Client: The target is a DUF2158 domain-containing protein from Pseudomonadota, and the binder is an antibody Fv, numbered sequentially along each chain.
Target sequence: MDLKPGDIVMLKSGGQAMTVAEAGEDSAVCLWMGEEGDLFRETLPLAVLDSIAVEVDDEDDNDDLDEDEQTKVA
Starting design, heavy then light variable domain: VH: EVQLVESGGGLVQPGGSLRLSCAASGFDFEFYFIHWVRQAPGKGLEWLGEIFPSVGLTDYADSVKGRFTISADTSKNTAYLQMNSLRAEDTAVYYCARMNLEDGSFALDYWGQGTLVTVSS VL: DIQMTQSPSSLSASVGDRVTITCRASQDISDRLAWYQQKPGKAPKLLIYSADSLQSGVPSRFSGSGSGTDFTLTISSLQPEDFATYYCQQNKYPKNTFGQGTKVEIK

Folding the sequences together gives this model.
Amino acid sequence: MDLKPGDIVMLKSGGQAMTVAEAGEDSAVCLWMGEEGDLFRETLPLAVLDSIAVEVDDEDDNDDLDEDEQTKVA
Amino acid sequence: EVQLVESGGGLVQPGGSLRLSCAASGFDFEFYFIHWVRQAPGKGLEWLGEIFPSVGLTDYADSVKGRFTISADTSKNTAYLQMNSLRAEDTAVYYCARMNLEDGSFALDYWGQGTLVTVSS
Amino acid sequence: DIQMTQSPSSLSASVGDRVTITCRASQDISDRLAWYQQKPGKAPKLLIYSADSLQSGVPSRFSGSGSGTDFTLTISSLQPEDFATYYCQQNKYPKNTFGQGTKVEIK
Repeated sequence: MDLKPGDIVMLKSGGQAMTVAEAGEDSAVCLWMGEEGDLFRETLPLAVLDSIAVEVDDEDDNDDLDEDEQTKVA
Repeated sequence: EVQLVESGGGLVQPGGSLRLSCAASGFDFEFYFIHWVRQAPGKGLEWLGEIFPSVGLTDYADSVKGRFTISADTSKNTAYLQMNSLRAEDTAVYYCARMNLEDGSFALDYWGQGTLVTVSS
Repeated sequence: DIQMTQSPSSLSASVGDRVTITCRASQDISDRLAWYQQKPGKAPKLLIYSADSLQSGVPSRFSGSGSGTDFTLTISSLQPEDFATYYCQQNKYPKNTFGQGTKVEIK
């Protein structure tokens, strides 16, 4: 698995998506937001991570996810 | 060479607003946390908040949450601290610093020189 | 939030003395602790990261130890340029809080 800063990953066991801040040979620094909006960071082994593929949807307009929407924002 | 330079400090009245800048050079700005730390005259260091510029993730100390906002412009390699509803107790030297992520360090390895904010009537 | 308590708040020592400063975290932070030195009118400077790792360019008379909740910064033979205030900071949990500082003065 070749990760780079900015990539999105999750634990193989599930849970929320995390942002890669730095990737090493066997581990990556991963960032996530806790339930109270706190920012967490940890170094995690690559072996427990899956990358999240980004699909291109033709008209799902939100480069933002969403922000939009969805949730996203104004 | 890594450098951080704060600017934008000055005298402001209570209730006013001020925006500080942290201009960064010598490293890949968008992939390092930038932290803001202040120090009131004769007092210790107070952590204020942080940003990861690539994706805009932020966090704040409870003492400033809701009044201060951290942002970044990766095209200018600059982080910002927007301070609103300023109070006399916000008088301090404001520093920005870079967090090193290598080898599990998570320490602030480079600091700017600081910029003074004085909140006074 | 994690509370970081430094001890003592100030101390006086002579050149050549061994100086010990402690930092206590309100909960287990593993080895995720840094030490900074600040001289009057200057920005802080990183000395120690990961509890016991010496930052590049820092003199070897500085050392750190500890894990969990109790941490120590030691200056093995105090020099005149070590007159400064020292801060610890935890970086395991959100809100990377600093200790209150320890001022080291020349006796």
Where does this antibody sit, and how firm is that knowledge?

Consultant: Every structure and ranking here is computed: the labels condense how a prediction model sees the interface, and nothing has been measured in a laboratory. In the model, the antibody covers target strands running from Gly6 to Thr43. Heavy Phe33, Phe52 and Leu57 lie against a nonpolar patch that includes the target's Ala21, Leu31, Met33 and Leu39. Charged target residues surround it: heavy Glu50 pairs with Arg41, light Arg32 and Lys92 with Glu42, and light Lys95 with Asp38.

Client: Start with heavy Asp59 in CDR-H2. It lies against the target's Asp38 and Leu39, and its side chain hydrogen-bonds to the backbone of Leu39, although Asp38 is a like charge. What does lysine in place of Asp59 do?

Consultant: It ranks far worse, and the working design stays as it is. The model no longer settles on a dependable placement, so there are no new contacts to read. Lysine could in principle attract Asp38, so charge alone doesn't explain the result.

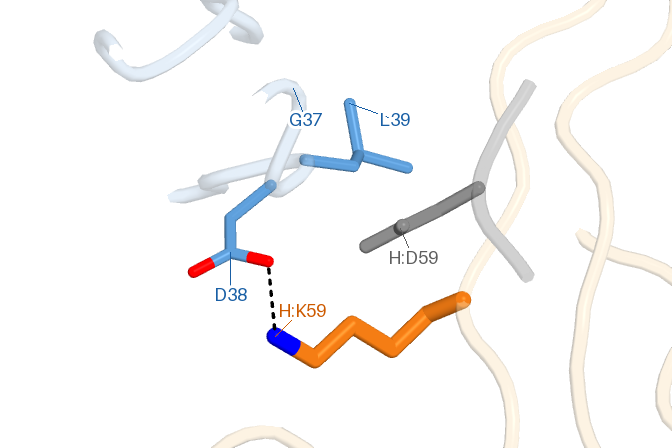
Lysine in place of heavy Asp59, near target Gly37, Asp38 and Leu39; the old side chain is gray, the new one orange and the target blue. Each close-up shows one of several predicted models, with close polar atoms joined by dashes; the text counts only contacts that most of the models share.

Client: On the light chain, Pro94 in CDR-L3 rests against the target's Asp38, Leu39 and Phe40. How does lysine in place of Pro94 fare?

Consultant: Predicted binding is greatly reduced, so this variant is dropped. The lysine keeps only Phe40. Across the interface, heavy Val55 loses Thr19, and heavy Asp59 loses both Asp38 and its hydrogen bond to Leu39, while heavy Leu57 gains Leu39. A likely reason is that a long, charged chain replaces a compact nonpolar one.

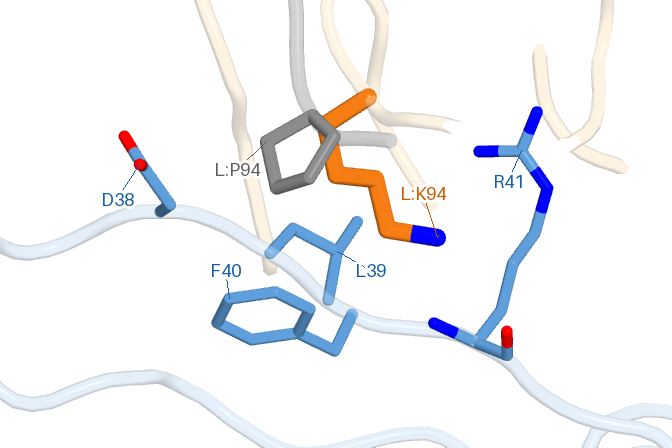
Lysine in place of light Pro94, near target Asp38, Leu39, Phe40 and Arg41.

Client: Heavy Pro53, in CDR-H2, has no steady contact with the target. What about alanine in place of Pro53?

Consultant: Predicted binding is essentially unchanged, and the working design is kept. Alanine makes no steady contact either. Heavy Phe33 loses its contact with the target's Arg41, but that doesn't move the ranking. Presumably position 53 matters little because it sits off the target.

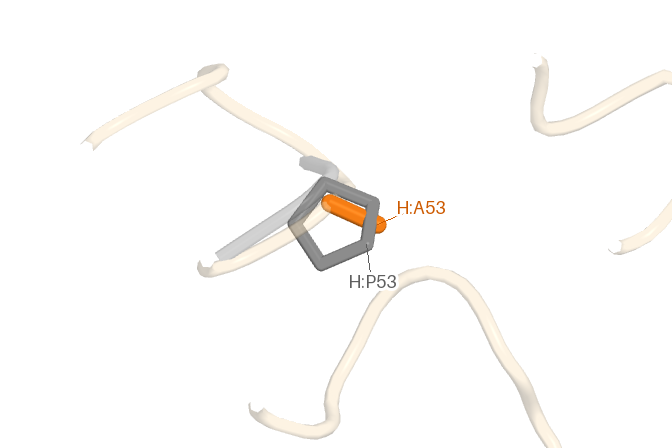
Alanine in place of heavy Pro53, with no target residue close enough to be drawn.

Client: Nearby, heavy Val55 touches only the target's Thr19. Suppose lysine takes the place of Val55.

Consultant: This variant ranks better and becomes the working design. Lysine keeps Thr19, adds contact with Gly6, and its side chain hydrogen-bonds to Gly6's backbone. The probable advantage is reach plus polarity: valine is too short to extend as far and has no side-chain group that can hydrogen-bond.

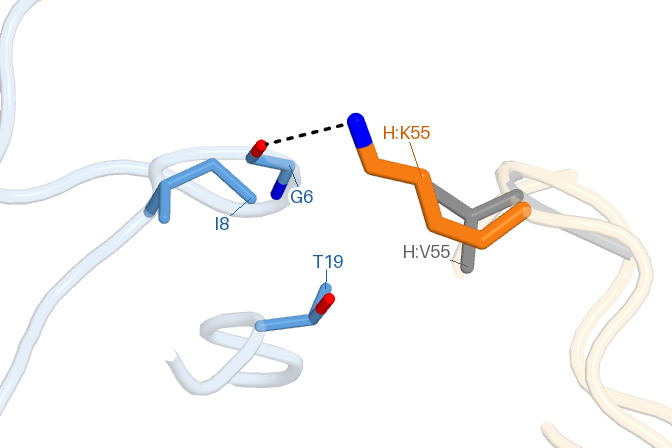
Lysine in place of heavy Val55, near target Gly6, Ile8 and Thr19.

Client: With Lys55 carried forward, consider heavy Thr58, which grazes the target's Met33, Gly37 and Leu39. What does valine in place of Thr58 change?

Consultant: Almost nothing: predicted binding is about the same, and the working design stands. Valine grazes the same three residues. The two side chains are similar in size, which may be why the exchange is neutral.

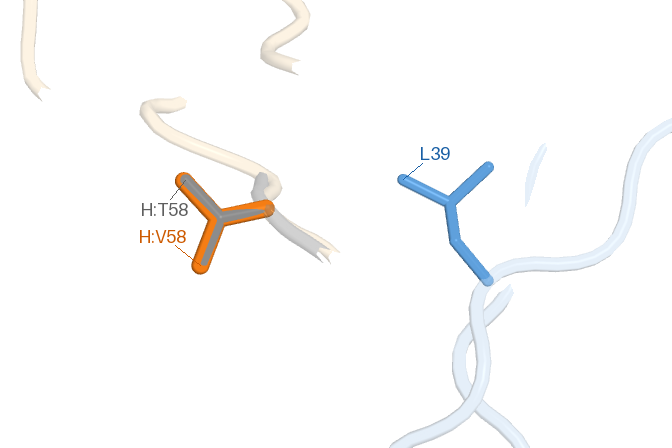
Valine in place of heavy Thr58, near target Leu39.

Client: Heavy Phe52 lies across the target's Ala21 and Leu31. What happens with glycine in place of Phe52?

Consultant: The variant ranks far worse and isn't kept. The model finds no dependable placement for it. Glycine has no side chain, so the likely cause is the loss of a large aromatic surface that covered this nonpolar spot.

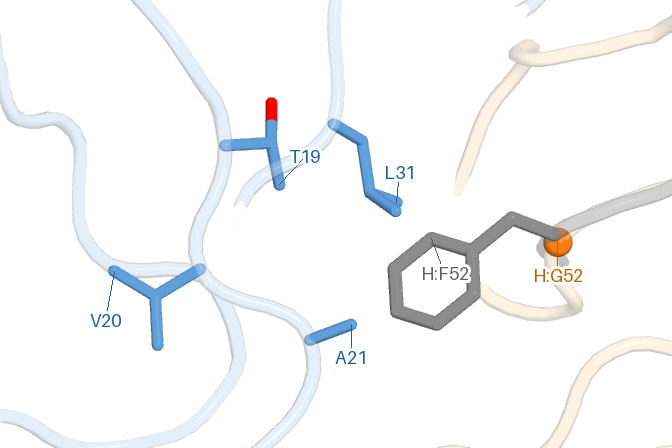
Glycine in place of heavy Phe52, laid onto the earlier pose, near target Thr19, Val20, Ala21 and Leu31.

Client: The next variant has two substitutions: isoleucine in place of heavy Phe31, which rests on the target's Pro5, and threonine in place of heavy Phe106, which covers Val29 and Arg41.

Consultant: Together they rank far worse, and the working design is retained. Again the predicted placement is unreliable. Both substitutions remove an aromatic ring, which may be the trouble, but the pair can't show whether one or both are responsible.

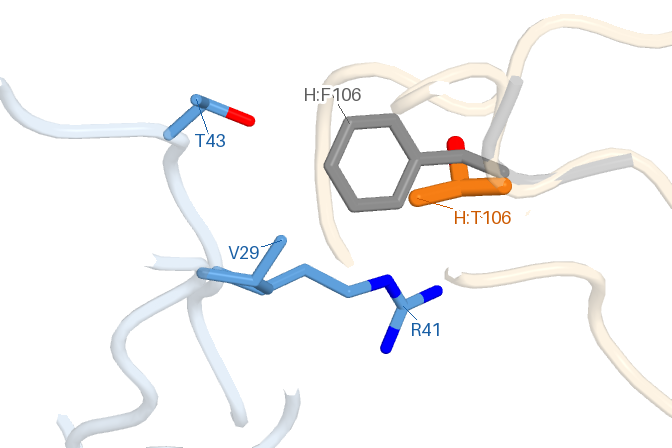
Threonine in place of heavy Phe106, from the variant that also changes heavy Phe31, laid onto the earlier pose, near target Val29, Arg41 and Thr43.

Client: Heavy Leu57, also in CDR-H2, sits on the target's Leu31 and Met33. Would serine in place of Leu57 be tolerated?

Consultant: No, predicted binding is greatly reduced and the variant is set aside. The model can't place it with confidence. Serine is smaller and polar, so it probably can't replace leucine's nonpolar contact with Leu31 and Met33.

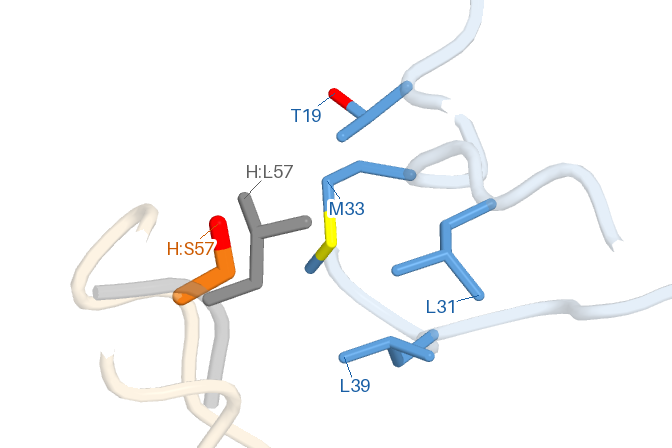
Serine in place of heavy Leu57, laid onto the earlier pose, near target Thr19, Leu31, Met33 and Leu39.

Client: Back to heavy Asp59, this time with asparagine in its place, combined with lysine in place of light Arg32. That arginine pairs with the target's Glu42 but also lies near the like-charged Arg41.

Consultant: The pair ranks worse, and the working design doesn't change. Asn59 keeps Leu39 but loses Asp38 and the hydrogen bond to Leu39's backbone. Light Lys32 has no steady contact, so the pairing with Glu42 disappears despite the same positive charge. Heavy Lys55 also loses Gly6, while heavy Leu57 gains Leu39. The loss of the salt bridge may contribute, but the two substitutions aren't separated.

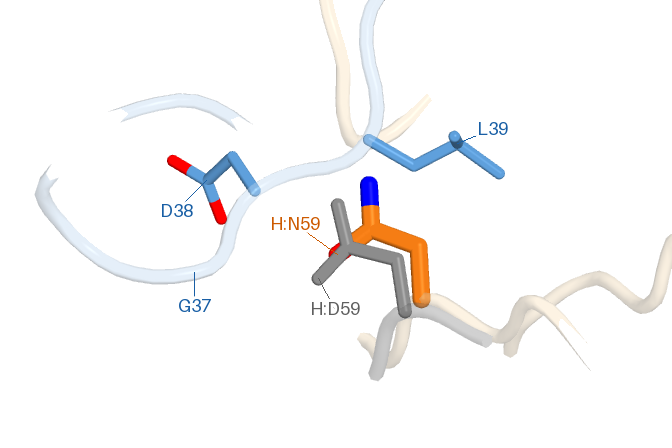
Asparagine in place of heavy Asp59, from the variant that also changes light Arg32, near target Gly37, Asp38 and Leu39.

Client: And proline in place of Asp59, alone?

Consultant: It ranks far worse, so Asp59 remains. Proline still touches Leu39 but loses Asp38 and the hydrogen bond. Heavy Phe33 loses Arg41. Some changes look favorable: heavy Leu57 gains Leu39, and light Arg32 hydrogen-bonds to Arg41's backbone while escaping the like-charge clash. Proline's rigid ring may suit the loop poorly, though the contacts alone don't account for so large a drop.

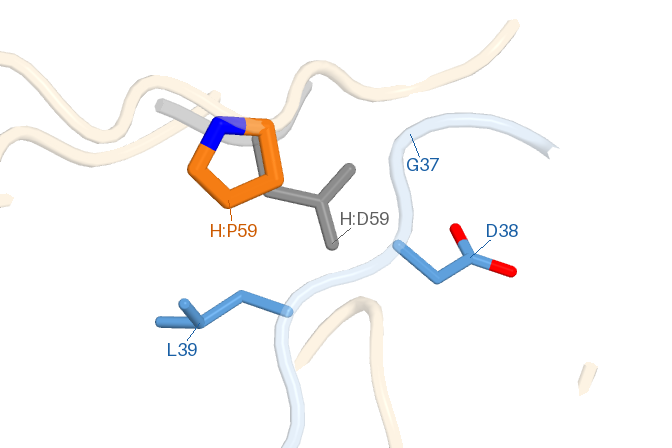
Proline in place of heavy Asp59, near target Gly37, Asp38 and Leu39.

Client: Now take serine at two neighboring positions, in place of heavy Thr58 and heavy Asp59.

Consultant: Predicted binding is about the same, and the working design stays. Ser58 keeps the light contacts of Thr58. Ser59 only grazes Gly37 and Leu39, giving up the hydrogen bond and the contact with Asp38. Losing the nearby like charge may offset those losses; in any case, aspartate's contacts don't appear indispensable.

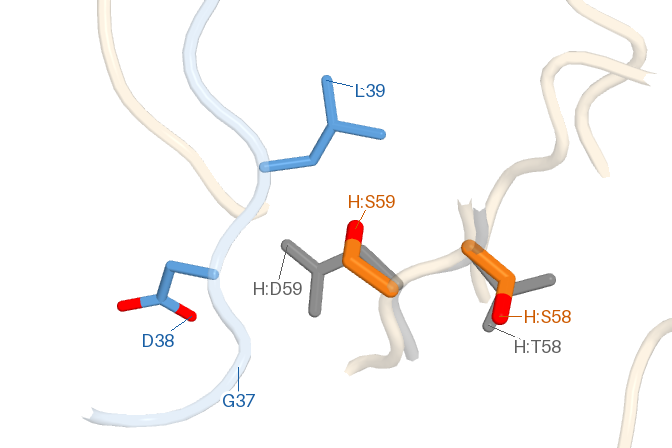
Serine in place of heavy Thr58 and heavy Asp59, near target Gly37, Asp38 and Leu39.

Client: Light Lys95, in CDR-L3, forms a salt bridge with the target's Asp38. What is the effect of leucine in place of Lys95?

Consultant: The variant ranks worse and isn't adopted. Leucine has no steady contact here, and heavy Phe33 also loses Arg41. The natural inference is that an uncharged side chain can't answer Asp38's negative charge.

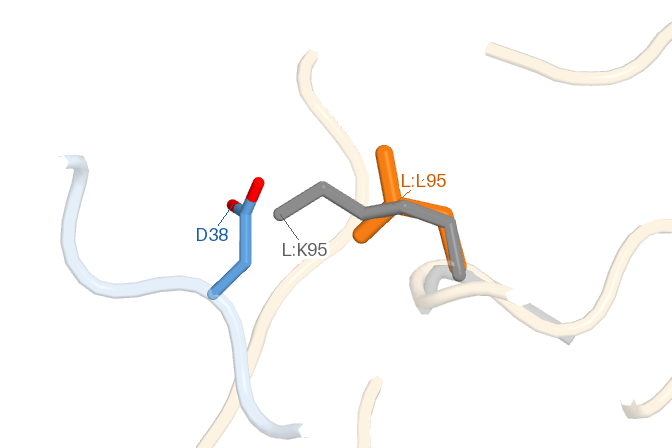
Leucine in place of light Lys95, near target Asp38.

Client: Next, methionine in place of heavy Lys55 is combined with tryptophan in place of light Pro94. Lys55 reaches Gly6 and Thr19, and Pro94 now touches Asp38 and Phe40.

Consultant: Predicted binding is greatly reduced, and both original residues stay. The model has no dependable placement for either newcomer. Methionine lacks lysine's charge and tryptophan is much bulkier than proline, but the result doesn't say which change does the harm.

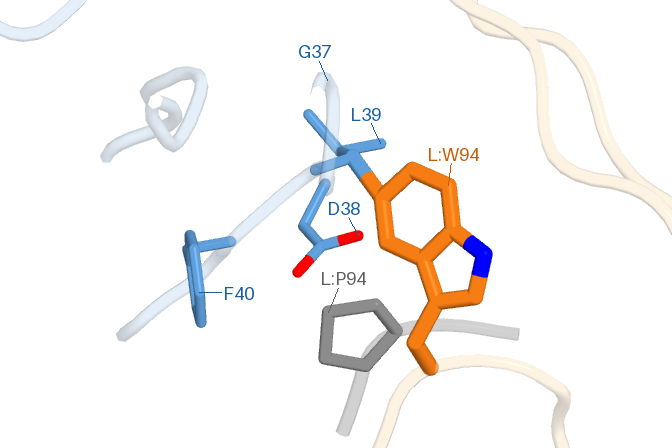
Tryptophan in place of light Pro94, from the variant that also changes heavy Lys55, near target Gly37, Asp38, Leu39 and Phe40.

Client: Two residues without steady contacts come next: aspartate in place of heavy Ser54 in CDR-H2, and aspartate in place of heavy Gly104 in CDR-H3.

Consultant: This variant ranks better, and both substitutions are carried forward. Asp104 hydrogen-bonds to the target's Thr43 and lies against it, while Asp54 only grazes Gly6 and Thr19. Heavy Lys55 trades its contact with Gly6's surface for Ile8, and light Arg32 is no longer crowded by Arg41. Asp104 offers the clearer new contact, since glycine has no side chain to reach Thr43, but the gain belongs to the pair.

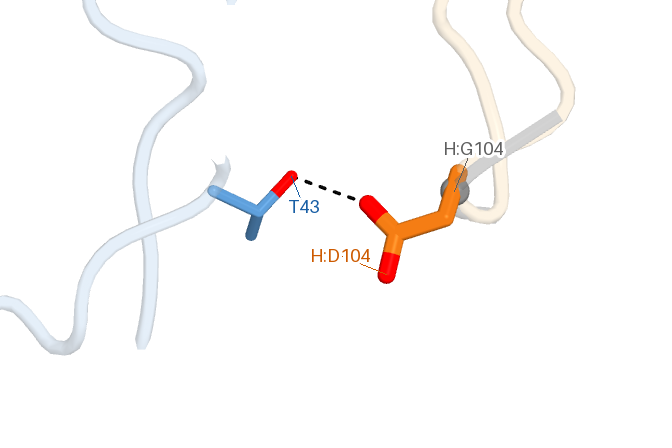
Aspartate in place of heavy Gly104, from the variant that also changes heavy Ser54, near target Thr43.

Client: From that new working design, what follows from aspartate in place of heavy Leu57 together with tyrosine in place of light Arg32?

Consultant: It ranks far worse, and neither is kept. The antibody shifts on the target. Neither new residue has a steady contact, so Leu31, Met33 and Glu42 lose these partners. Heavy Lys55 loses Thr19, and heavy Asp59 loses Asp38 and its hydrogen bond. A charged group probably suits the nonpolar patch badly, though the tyrosine may share the blame.

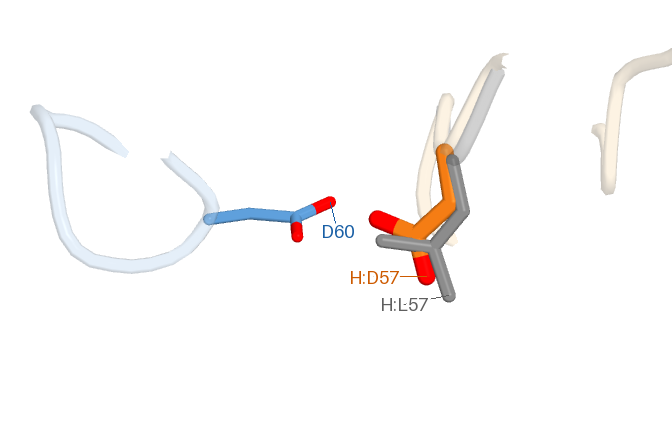
Aspartate in place of heavy Leu57, from the variant that also changes light Arg32, with the old binder laid onto the new pose, near target Asp60.

Client: One more pair: leucine in place of heavy Phe33, which touches the target's Leu31, Leu39 and Arg41, and glutamate in place of heavy Met99, which lies on Arg41.

Consultant: The pair ranks better and becomes the working design. Glu99 forms a salt bridge with Arg41, as opposite charges should allow, while Leu33 touches its three neighbors only lightly. Heavy Glu50 gives up its own salt bridge with Arg41 and rests on Leu39, which heavy Leu57 also gains. Light Asn96 loses its hydrogen bond to Arg41, and light Arg32 is near that like charge again. The credit can't be divided between the two substitutions.

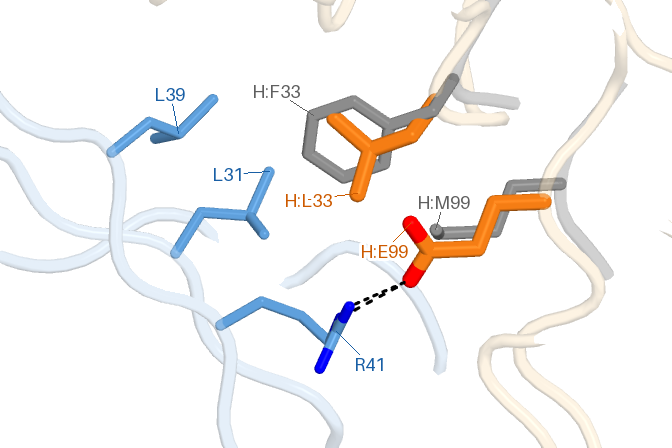
Leucine in place of heavy Phe33 and glutamate in place of heavy Met99, near target Leu31, Leu39 and Arg41.

Client: Which design finishes on top?

Consultant: That last one, which ranks far better than the start and has a confidently predicted interface. It carries Leu33, Asp54, Lys55, Glu99 and Asp104, all on the heavy chain.
Final design, heavy then light variable domain: VH: EVQLVESGGGLVQPGGSLRLSCAASGFDFEFYLIHWVRQAPGKGLEWLGEIFPDKGLTDYADSVKGRFTISADTSKNTAYLQMNSLRAEDTAVYYCARENLEDDSFALDYWGQGTLVTVSS VL: DIQMTQSPSSLSASVGDRVTITCRASQDISDRLAWYQQKPGKAPKLLIYSADSLQSGVPSRFSGSGSGTDFTLTISSLQPEDFATYYCQQNKYPKNTFGQGTKVEIK

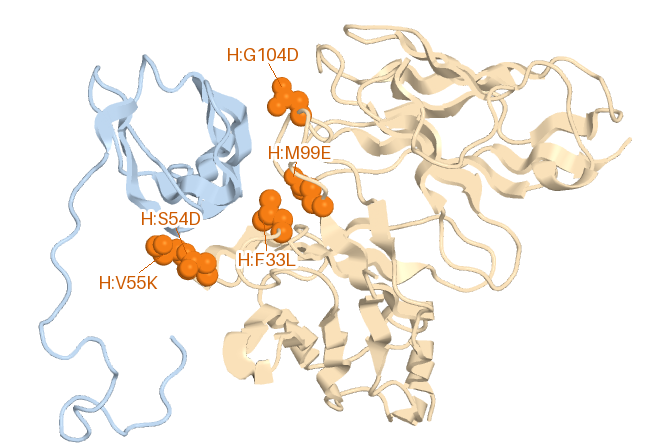
The whole final complex, with the target pale blue, the binder pale orange and the side chains that differ from the start as orange spheres.

Client: What, then, does this target want from a binder?

Consultant: The predictions favor a nonpolar center with matched charges around it. Heavy 52 wants a large aromatic and heavy 57 a leucine, covering the target's Ala21, Leu31 and Met33; glycine at 52 and serine at 57 both rank far worse. Heavy Phe31 and Phe106 are best kept, though they are only tested together.

Around that center, heavy 55 favors a long, positively charged lysine that reaches Gly6. Light 95 favors a lysine facing Asp38. An acid at heavy 99 to meet Arg41, and one at heavy 104 to meet Thr43, look promising, but each arrives with a partner. Light Arg32 seems worth keeping for Glu42, with the same caution.

Light 94 favors proline: lysine there ranks far worse, as does tryptophan alongside the change at 55. Heavy 59 accepts aspartate, or serine when 58 is also serine, but not lysine or proline. Heavy 53 and 58 are forgiving, so changes there promise little. Above all, avoid shrinking the nonpolar center or placing polar groups in it, and avoid removing the charges that answer the target's own.